# Fitting a minibinder to a dioxygenase small subunit

The binder covers a patch of helix, strand and loop on the small subunit of 3-phenylpropionate/cinnamic acid dioxygenase from Comamonadaceae. Arginines line the helical part of this surface, while the strand and loops offer hydrophobic side chains and exposed backbone. The 81-residue binder lies against it mainly through its fourth helix.

Target sequence: MDALVRFVLDEARLLNAGDFDAWLALFHAQCRYWVPLAGDRQEDSPLHASLADEDRYLLATRIRRLKSPAAHSLDPGVRSLHVIQQPEVEAADGDDHLLRTPFLYTETAGARQLTLAGTWRHRLRPTSDGLRIVCKRVDLLQAGAAHEIIQLFP

Starting binder: GPEEEAAYLMRVAKYMEPEEVADKVEELVEENDFSEEVKEKAEELREIVENREEYSEDEEVLAVIYIDYFRYLIQELNSLQ

The two are predicted to dock like this:
């Protein structure tokens, strides 16, 4: 199995296990986690809104919040599951590798349930410590439509 | 427009005074036709800001909470269009 494909499959396993510390460790120090509001049509501009646009620092803070018993804006016991198609290696850009992965995502807490569909786009960079995520872009099929608030990481 | 303003405030919220964050959310809610659910969230944000030490001693975690309230506004603004 291609090491790039295995990396994305392993990321999905970590997310499905709720092992967010291990998931964060996959990210480069200067990473970006980006969920554009308009999905795949959105240009990368600071003037456009996003559901998430996180550097590594903010991702770490969100994960730390999940461990807080007094997390006011989160439902207790929120869990998620990704079902992904096999990651597809598209191109290289210098030392970086670009991958595309279609997915279904379910997030649930008690009676609340949110199901989304979309595509992951990864920019992966080899480092001395292994592959790292420089950018993960999540293009949602539901872009531009109302949906429940996303509490975890699609 | 109001969507662009909310996106900008999301990016800078952690550098804002907590009371200013609540003020800006309330301004956006007053200037736009949001649902009662969003109006209730603006009231919740004011309560969180006024009692922030009860929610976390970690100012960075508080900033993430504030950003979530802007996220609610952005989702609602998008659904109105």
């Amino acid at each position: 199995m291609d090491a790039l494909v295995r990396f994305v499959l392993d990321e999905a396993r970590l997310l499905n296990a709720g092992d967010f510390d291990a998931w964060l460790a996959l990210f480069h120090a200067q990473c970006r986690y980006w969920v554009p509001l308009a999905g795949d049509r959105q240009e990368d501009s600071p003037l456009h809104a996003s559901l998430a646009d996180e550097d590594r620092y903010l991702l770490a803070t969100r994960i730390r919040r999940l461990k807080s018993p007094a997390a006011h804006s989160l439902d207790p016991g929120v869990r998620s599951l990704h079902v992904i198609q096999q990651p597809e290696v598209e191109a290289a850009d210098g030392d970086d590798h670009l991958l595309r992965t279609p997915f279904l995502y379910t997030e649930t807490a008690g009676a609340r349930q949110l199901t989304l569909a979309g595509t992951w786009r990864h920019r992966l960079r080899p480092t001395s410590d292994g592959l790292r995520i420089v950018c993960k872009r999540v293009d949602l099929l539901q872009a531009g439509a109302a949906h429940e608030i996303i509490q975890l990481f699609p | 427009g109001p969507e662009e303003e909310a996106a900008y405030l999301m990016r800078v919220a952690k550098y804002m005074e907590p009371e200013e964050v609540a003020d800006k959310v309330e301004e956006l809610v007053e200037e736009n036709d949001f649902s009662e659910e969003v109006k209730e969230k603006a009231e919740e944000l004011r309560e969180i800001v006024e009692n922030r030490e009860e929610y976390s001693e970690d100012e960075e975690v508080l900033a993430v909470i504030y950003i979530d309230y802007f996220r609610y506004l952005i989702q609602e603004l998008n659904s109105l269009q």

All structures and changes in binding described here are computed, not measured. Edits always refer to the binder, and each mutant is compared with the parent sequence, the best design up to that point.

## 1. Mutant V61N

Problem: How would V61N change the predicted interaction with the target?

Solution: It would weaken it. The parent's V61, on helix 4, rests against target R65, and the mutant cannot be placed reliably. An arginine has a hydrocarbon stalk beneath its charged tip, which probably suits valine better than polar asparagine.

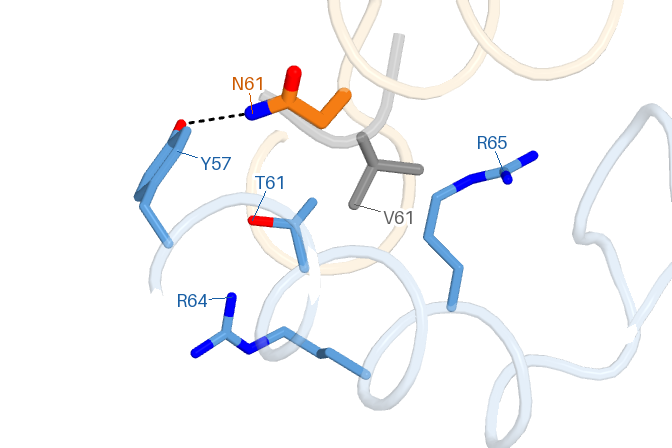
V61N near target T61, R64 and R65, with the old side chain gray, the new one orange and target residues blue. Here and below, any dashes link polar atoms that lie close in one sampled model; the text counts only contacts that most of the models share.

## 2. Mutant V64H

Problem: Does V64H improve predicted binding?

Solution: No, it is expected to bind worse. Binder V64 nestles against target T61 and R62. The mutant's position is uncertain, but a larger, more polar ring plausibly fits poorly against this helix.

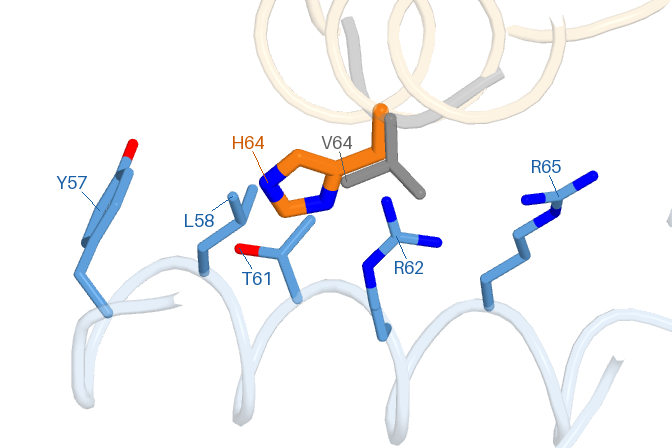
V64H laid onto the parent's pose, near target L58, T61 and R62.

## 3. Mutant R71E

Problem: Does R71E hurt predicted binding?

Solution: Yes, it does. Binder R71 touches target L51 and hydrogen-bonds to its backbone, despite sitting near the like charge of target R62. Glutamate would remove that repulsion, yet yields no dependable model of the complex. Arginine's reach and ability to donate hydrogen bonds seem to matter more.

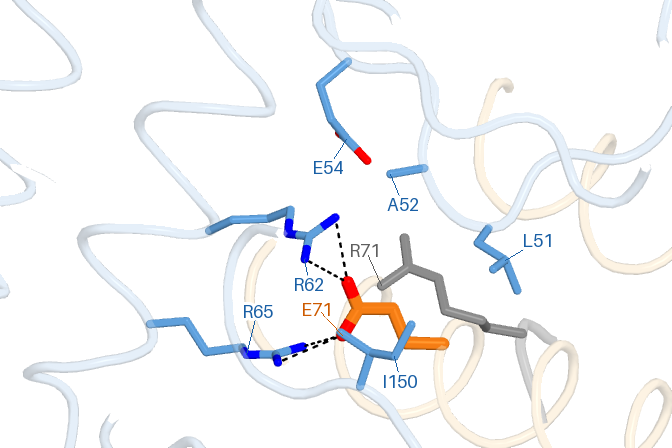
R71E near target L51, E54 and R62.

## 4. Mutant D58I/Y72F

Problem: How would D58I/Y72F affect the modelled interaction?

Solution: It would weaken it. In the parent, loop residue D58 forms a salt bridge with target R64, and Y72 lies against target I149. The edits remove a charge and a hydroxyl, leaving the binding arrangement unresolved. Either could be responsible.

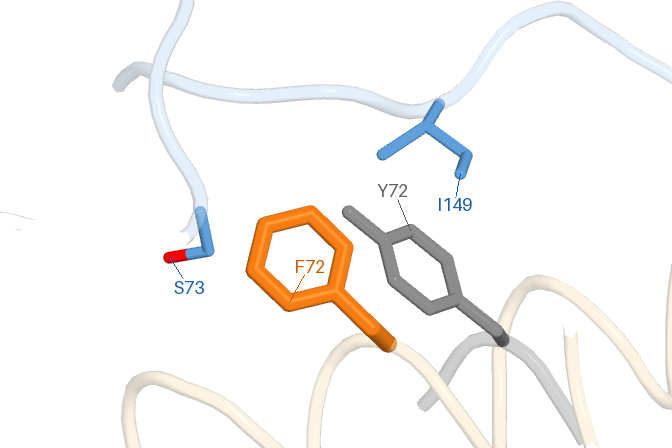
Y72F near target S73 and I149.

## 5. Mutant E4R/I74T

Problem: Is E4R/I74T predicted to bind better?

Solution: No, about the same. Binder position 4, on helix 1, only grazes target L47 with either charge, and T74 keeps isoleucine's contact with target L37. Binder Q75 gains a hydrogen bond to the backbone of target E148, without evident benefit. The parent stays.

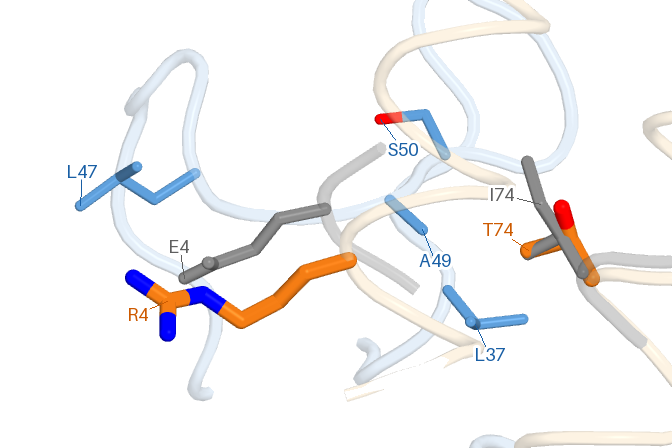
I74T and E4R near target L37, L47 and A49.

## 6. Mutant E60D/S79K

Problem: Does E60D/S79K harm the computed binding?

Solution: No, it helps. Binder D60 keeps glutamate's contact and hydrogen bond with target Y57 but gives up the salt bridge to target R64. K79 meets target A146, as serine did. Elsewhere, binder R71 gains a hydrogen bond to the backbone of target I150, while binder N78 leaves target L37. The new bond may contribute, but neither edit can be credited alone. Both enter the parent sequence.

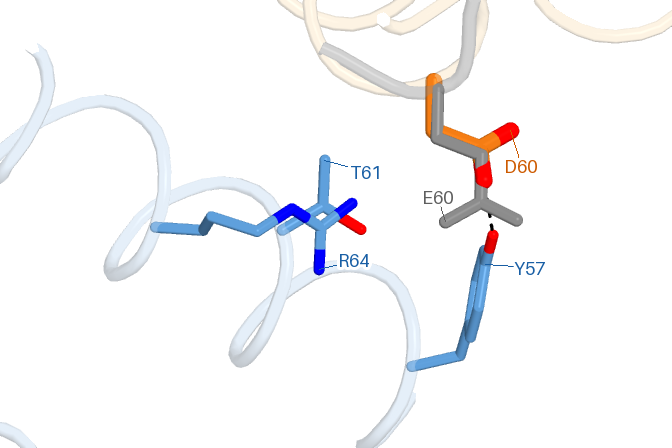
E60D near target Y57, T61 and R64.

## 7. Mutant D60L/R71H

Problem: What would D60L/R71H do to predicted binding?

Solution: It would weaken it greatly, and no trustworthy placement emerges. Leucine cannot reproduce D60's hydrogen bond to target Y57, and histidine is probably too short to bridge the backbone of target L51 and I150 as R71 does. Their shares of the loss cannot be separated.

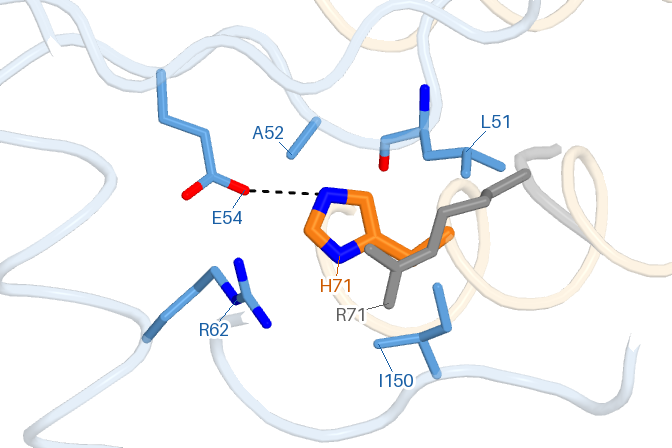
R71H near target L51, R62 and I150.

## 8. Mutant A7G

Problem: Does A7G make the modelled binding stronger?

Solution: Yes, it goes up. Binder A7, on helix 1, presses against target A49. Glycine only brushes that residue, and binder I74 now reaches it. Although glycine usually costs helix stability, removing the methyl may let this target loop settle closer. A7G is carried forward.

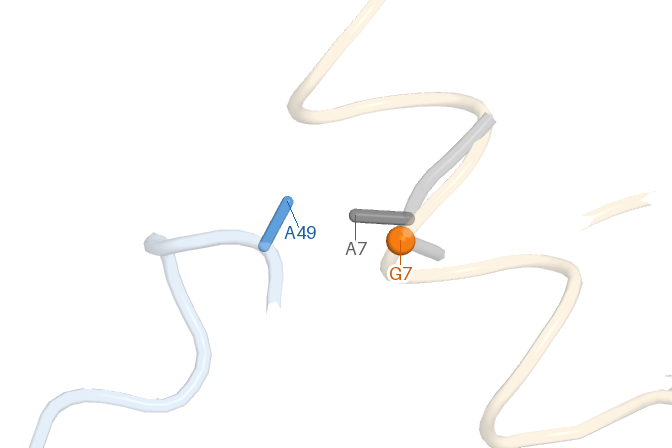
A7G beside target A49.

## 9. Mutant E4L

Problem: Does E4L hurt predicted binding?

Solution: No, it is essentially unchanged. Binder E4 skims target L47, whereas leucine settles against target L47 and H48. Binder Q75 adds contact with target H147 and a hydrogen bond to the backbone of target E148, but binder I74 loses target A49. Extra contact at this edge brings no clear gain, so E4 stays.

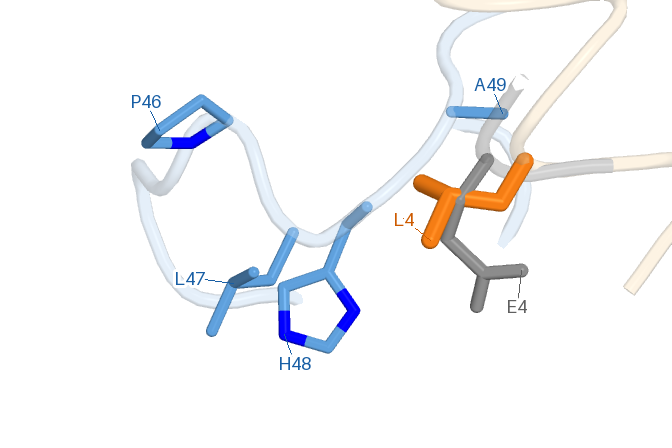
E4L near target L47, H48 and A49.

## 10. Mutant M10Q

Problem: How would M10Q change the computed interaction?

Solution: It likely wouldn't change it. Binder M10 lightly touches target S50, L51 and A52, and glutamine still grazes the first two. Such glancing contact probably makes polarity unimportant here. The parent keeps M10.

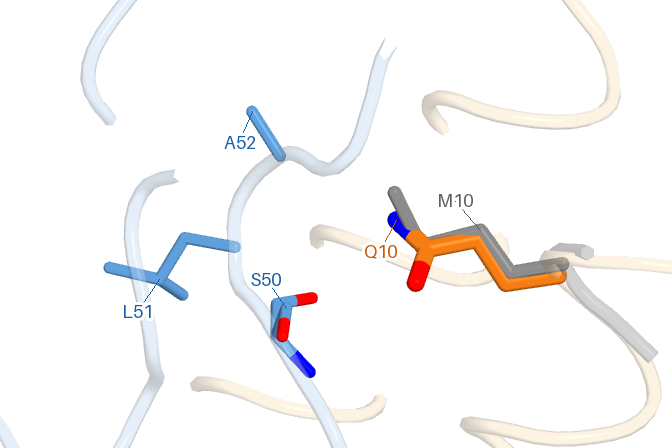
M10Q near target S50, L51 and A52.

## 11. Mutant D68V

Problem: Is D68V expected to bind better?

Solution: No, far worse. Binder D68, midway along helix 4, forms salt bridges with target R62 and R65. The mutant has no reliable bound arrangement, probably because valine leaves these clustered positive charges without their acidic partner.

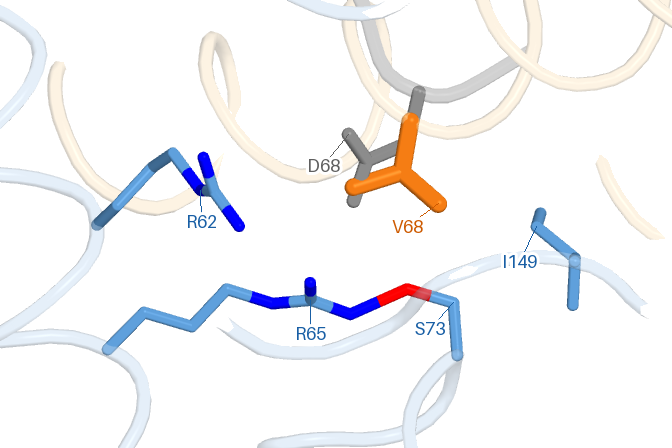
D68V near target R62 and R65.

## 12. Mutant G7R

Problem: Does G7R damage predicted binding?

Solution: Yes, severely. Binder G7 sits just within reach of target A49, and with arginine there the complex cannot be modelled with confidence. Since even alanine fares worse than glycine, crowding is the likely cause.

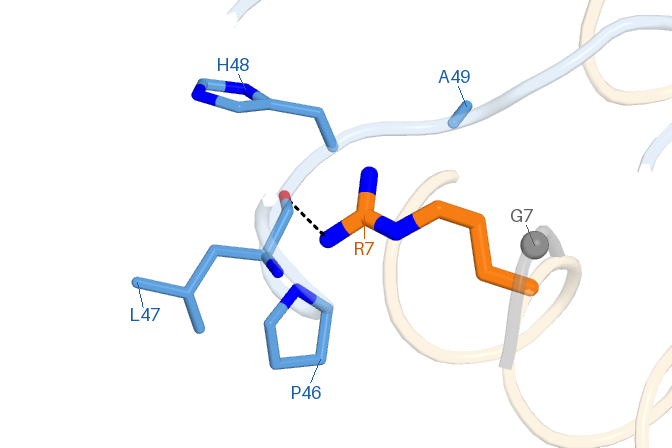
G7R near target P46, H48 and A49.

## 13. Mutant V61I

Problem: How would V61I alter the predicted interaction?

Solution: It would strengthen it. Isoleucine keeps valine's contact with target R65 and also reaches target R64. Together with the asparagine result, this suggests that the arginine stalks favor nonpolar cover and leave room for an extra carbon. V61I joins the parent sequence.

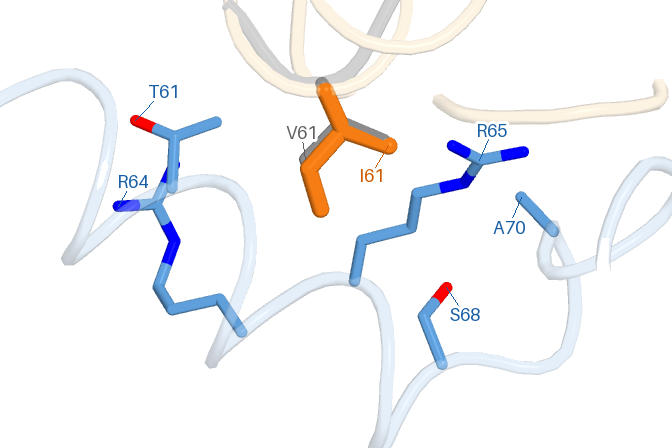
V61I near target T61, R64 and R65.

## 14. Mutant R71W

Problem: Does R71W raise predicted affinity?

Solution: No, it falls sharply. Tryptophan keeps the hydrogen bond to the backbone of target L51 and lies against target R62, I150 and Q151, but loses arginine's bond to target I150. Binder Q75 picks up that bond, and binder D68 adds contact with target R65. However, binder Y55 leaves target H72 and binder I61 leaves target R64. The rigid ring may shift the binder, and like glutamate and histidine it lacks arginine's long, multiple-donor side chain.

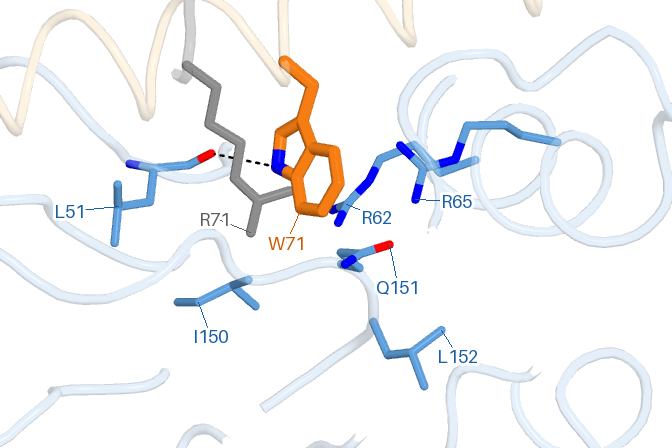
R71W near target L51, R62, I150 and Q151.

## 15. Mutant Q75M

Problem: Does Q75M hurt the modelled binding?

Solution: No, it helps. The parent's Q75 sits against target L51 and I149 and hydrogen-bonds to the backbone of target E148. Methionine gives up the bond, keeps both hydrophobic neighbors and adds target H147, while binder I61 slips off target R64. A flexible nonpolar chain apparently suits this spot better than an amide. Q75M is kept.

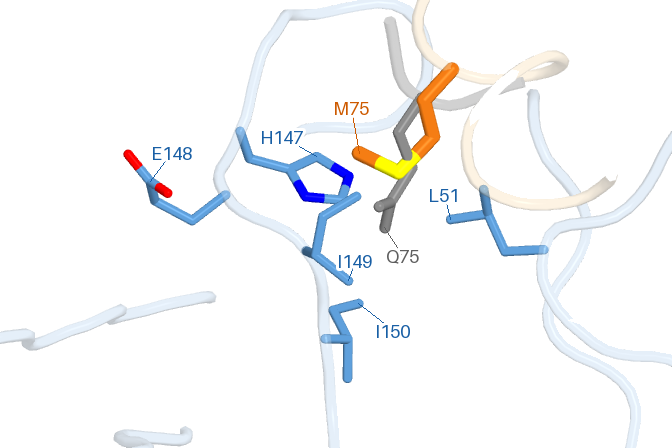
Q75M near target L51, H147, E148 and I149.

## 16. Mutant Y8F

Problem: What would Y8F do to the predicted interaction?

Solution: Probably nothing. Neither ring at this helix 1 position makes lasting contact with the target, so the hydroxyl has no evident role in binding. The parent retains Y8.

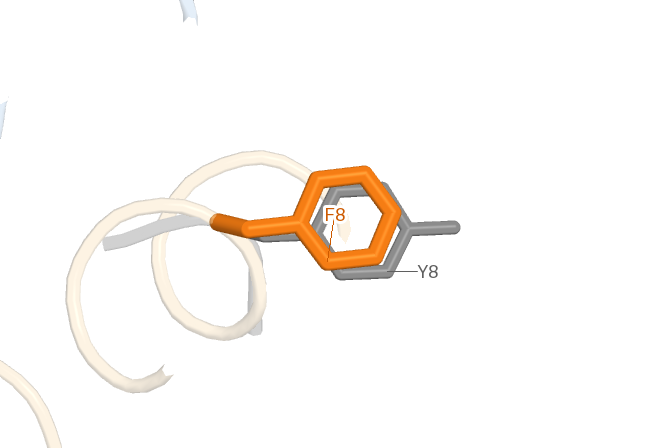
Y8F, with no target residue close enough to draw.

## 17. Mutant Y72D

Problem: Does Y72D improve the computed binding?

Solution: No, it is much worse. Aspartate still touches target I149, but a small charged group is probably a poor substitute for a ring against this hydrophobic side chain. Neighboring binder R71 also loses its hydrogen bond to the backbone of target L51.

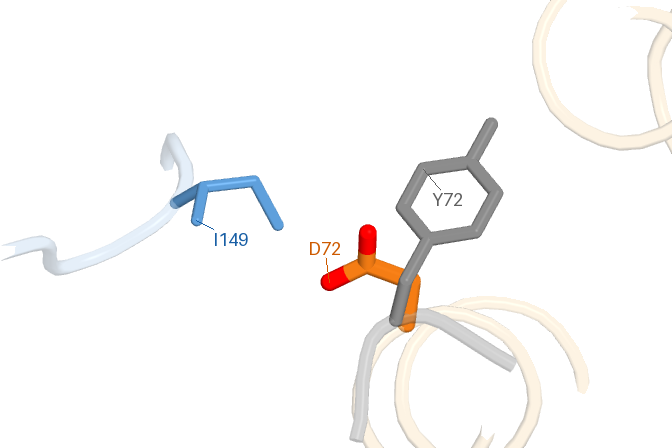
Y72D beside target I149.

## 18. Mutant M10Q/Y72D

Problem: Does M10Q/Y72D hurt predicted binding?

Solution: Yes, badly. Binder Q10 skims target S50 and L51, D72 hardly reaches target I149, and R71 again loses its bond to target L51. New contact between binder K14 and target L58 does not compensate. M10Q was neutral in an earlier parent and Y72D is damaging alone, so Y72D is the likely cause.

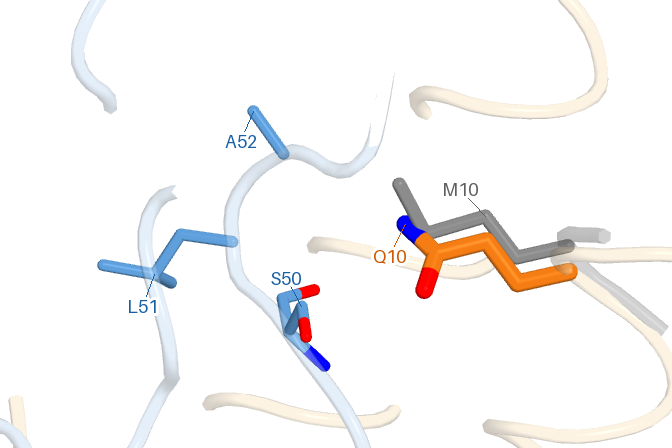
M10Q near target S50, L51 and A52.

## 19. Mutant R52P

Problem: How would R52P change the modelled interaction?

Solution: It would weaken it greatly. Binder position 52 has no persistent target contact before or after, but it lies in helix 3, which proline may distort. Binder E3 and I74 leave target L37, and R71 loses its bond to target I150. Binder M10 and I61 gain contact with target A49 and R64, respectively, and R71 forms a salt bridge with target E54, but these do not offset the damage.

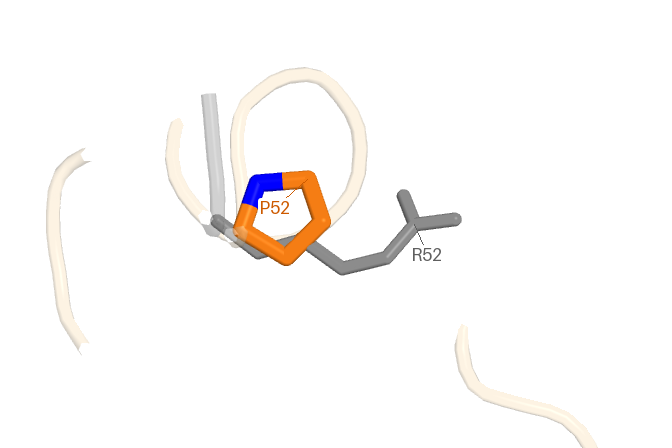
R52P, with no target residue close enough to draw.

## The resulting design

The best design carries A7G/E60D/V61I/Q75M/S79K. It is predicted to bind far better than the starting binder, with a confidently modelled interface.

Final binder: GPEEEAGYLMRVAKYMEPEEVADKVEELVEENDFSEEVKEKAEELREIVENREEYSEDEDILAVIYIDYFRYLIMELNKLQ

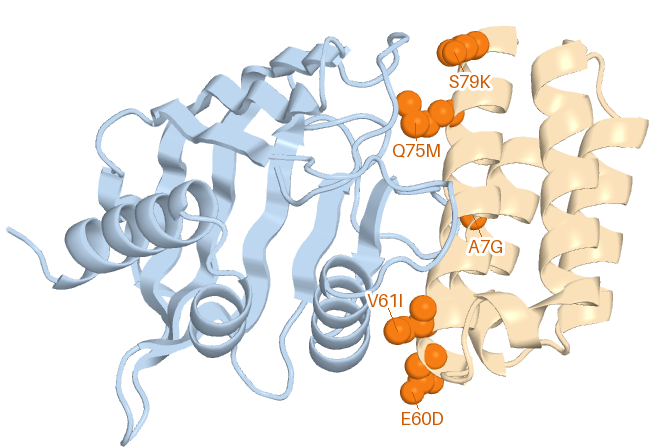
The final complex, with the target pale blue, the binder pale orange and side chains that differ from the start as orange spheres.

## What this target wants

The predictions favor a fourth helix that meets the target's arginines with both charge and nonpolar cover: aspartate at binder position 68 for target R62 and R65, isoleucine at 61 against target R65, and compact valine at 64 against target T61 and R62. Binder D58 pairs with target R64 and D60 hydrogen-bonds to target Y57, though neither position is tested alone, and D60's predicted benefit is shared with K79.

Farther along, they favor arginine at binder position 71, bonding to the backbone of target L51 and I150 despite the nearby positive charge. Tyrosine at 72 and methionine at 75 cover the hydrophobic surface around target I149. On helix 1, glycine is preferred at 7, while 4, 8 and 10 tolerate the edits tried.

The computed results argue against bulk at binder positions 7 and 64, a polar residue at 61, losing the acid at 68, replacing arginine at 71, an acid at 72, and proline within helix 3, even where it does not touch the target.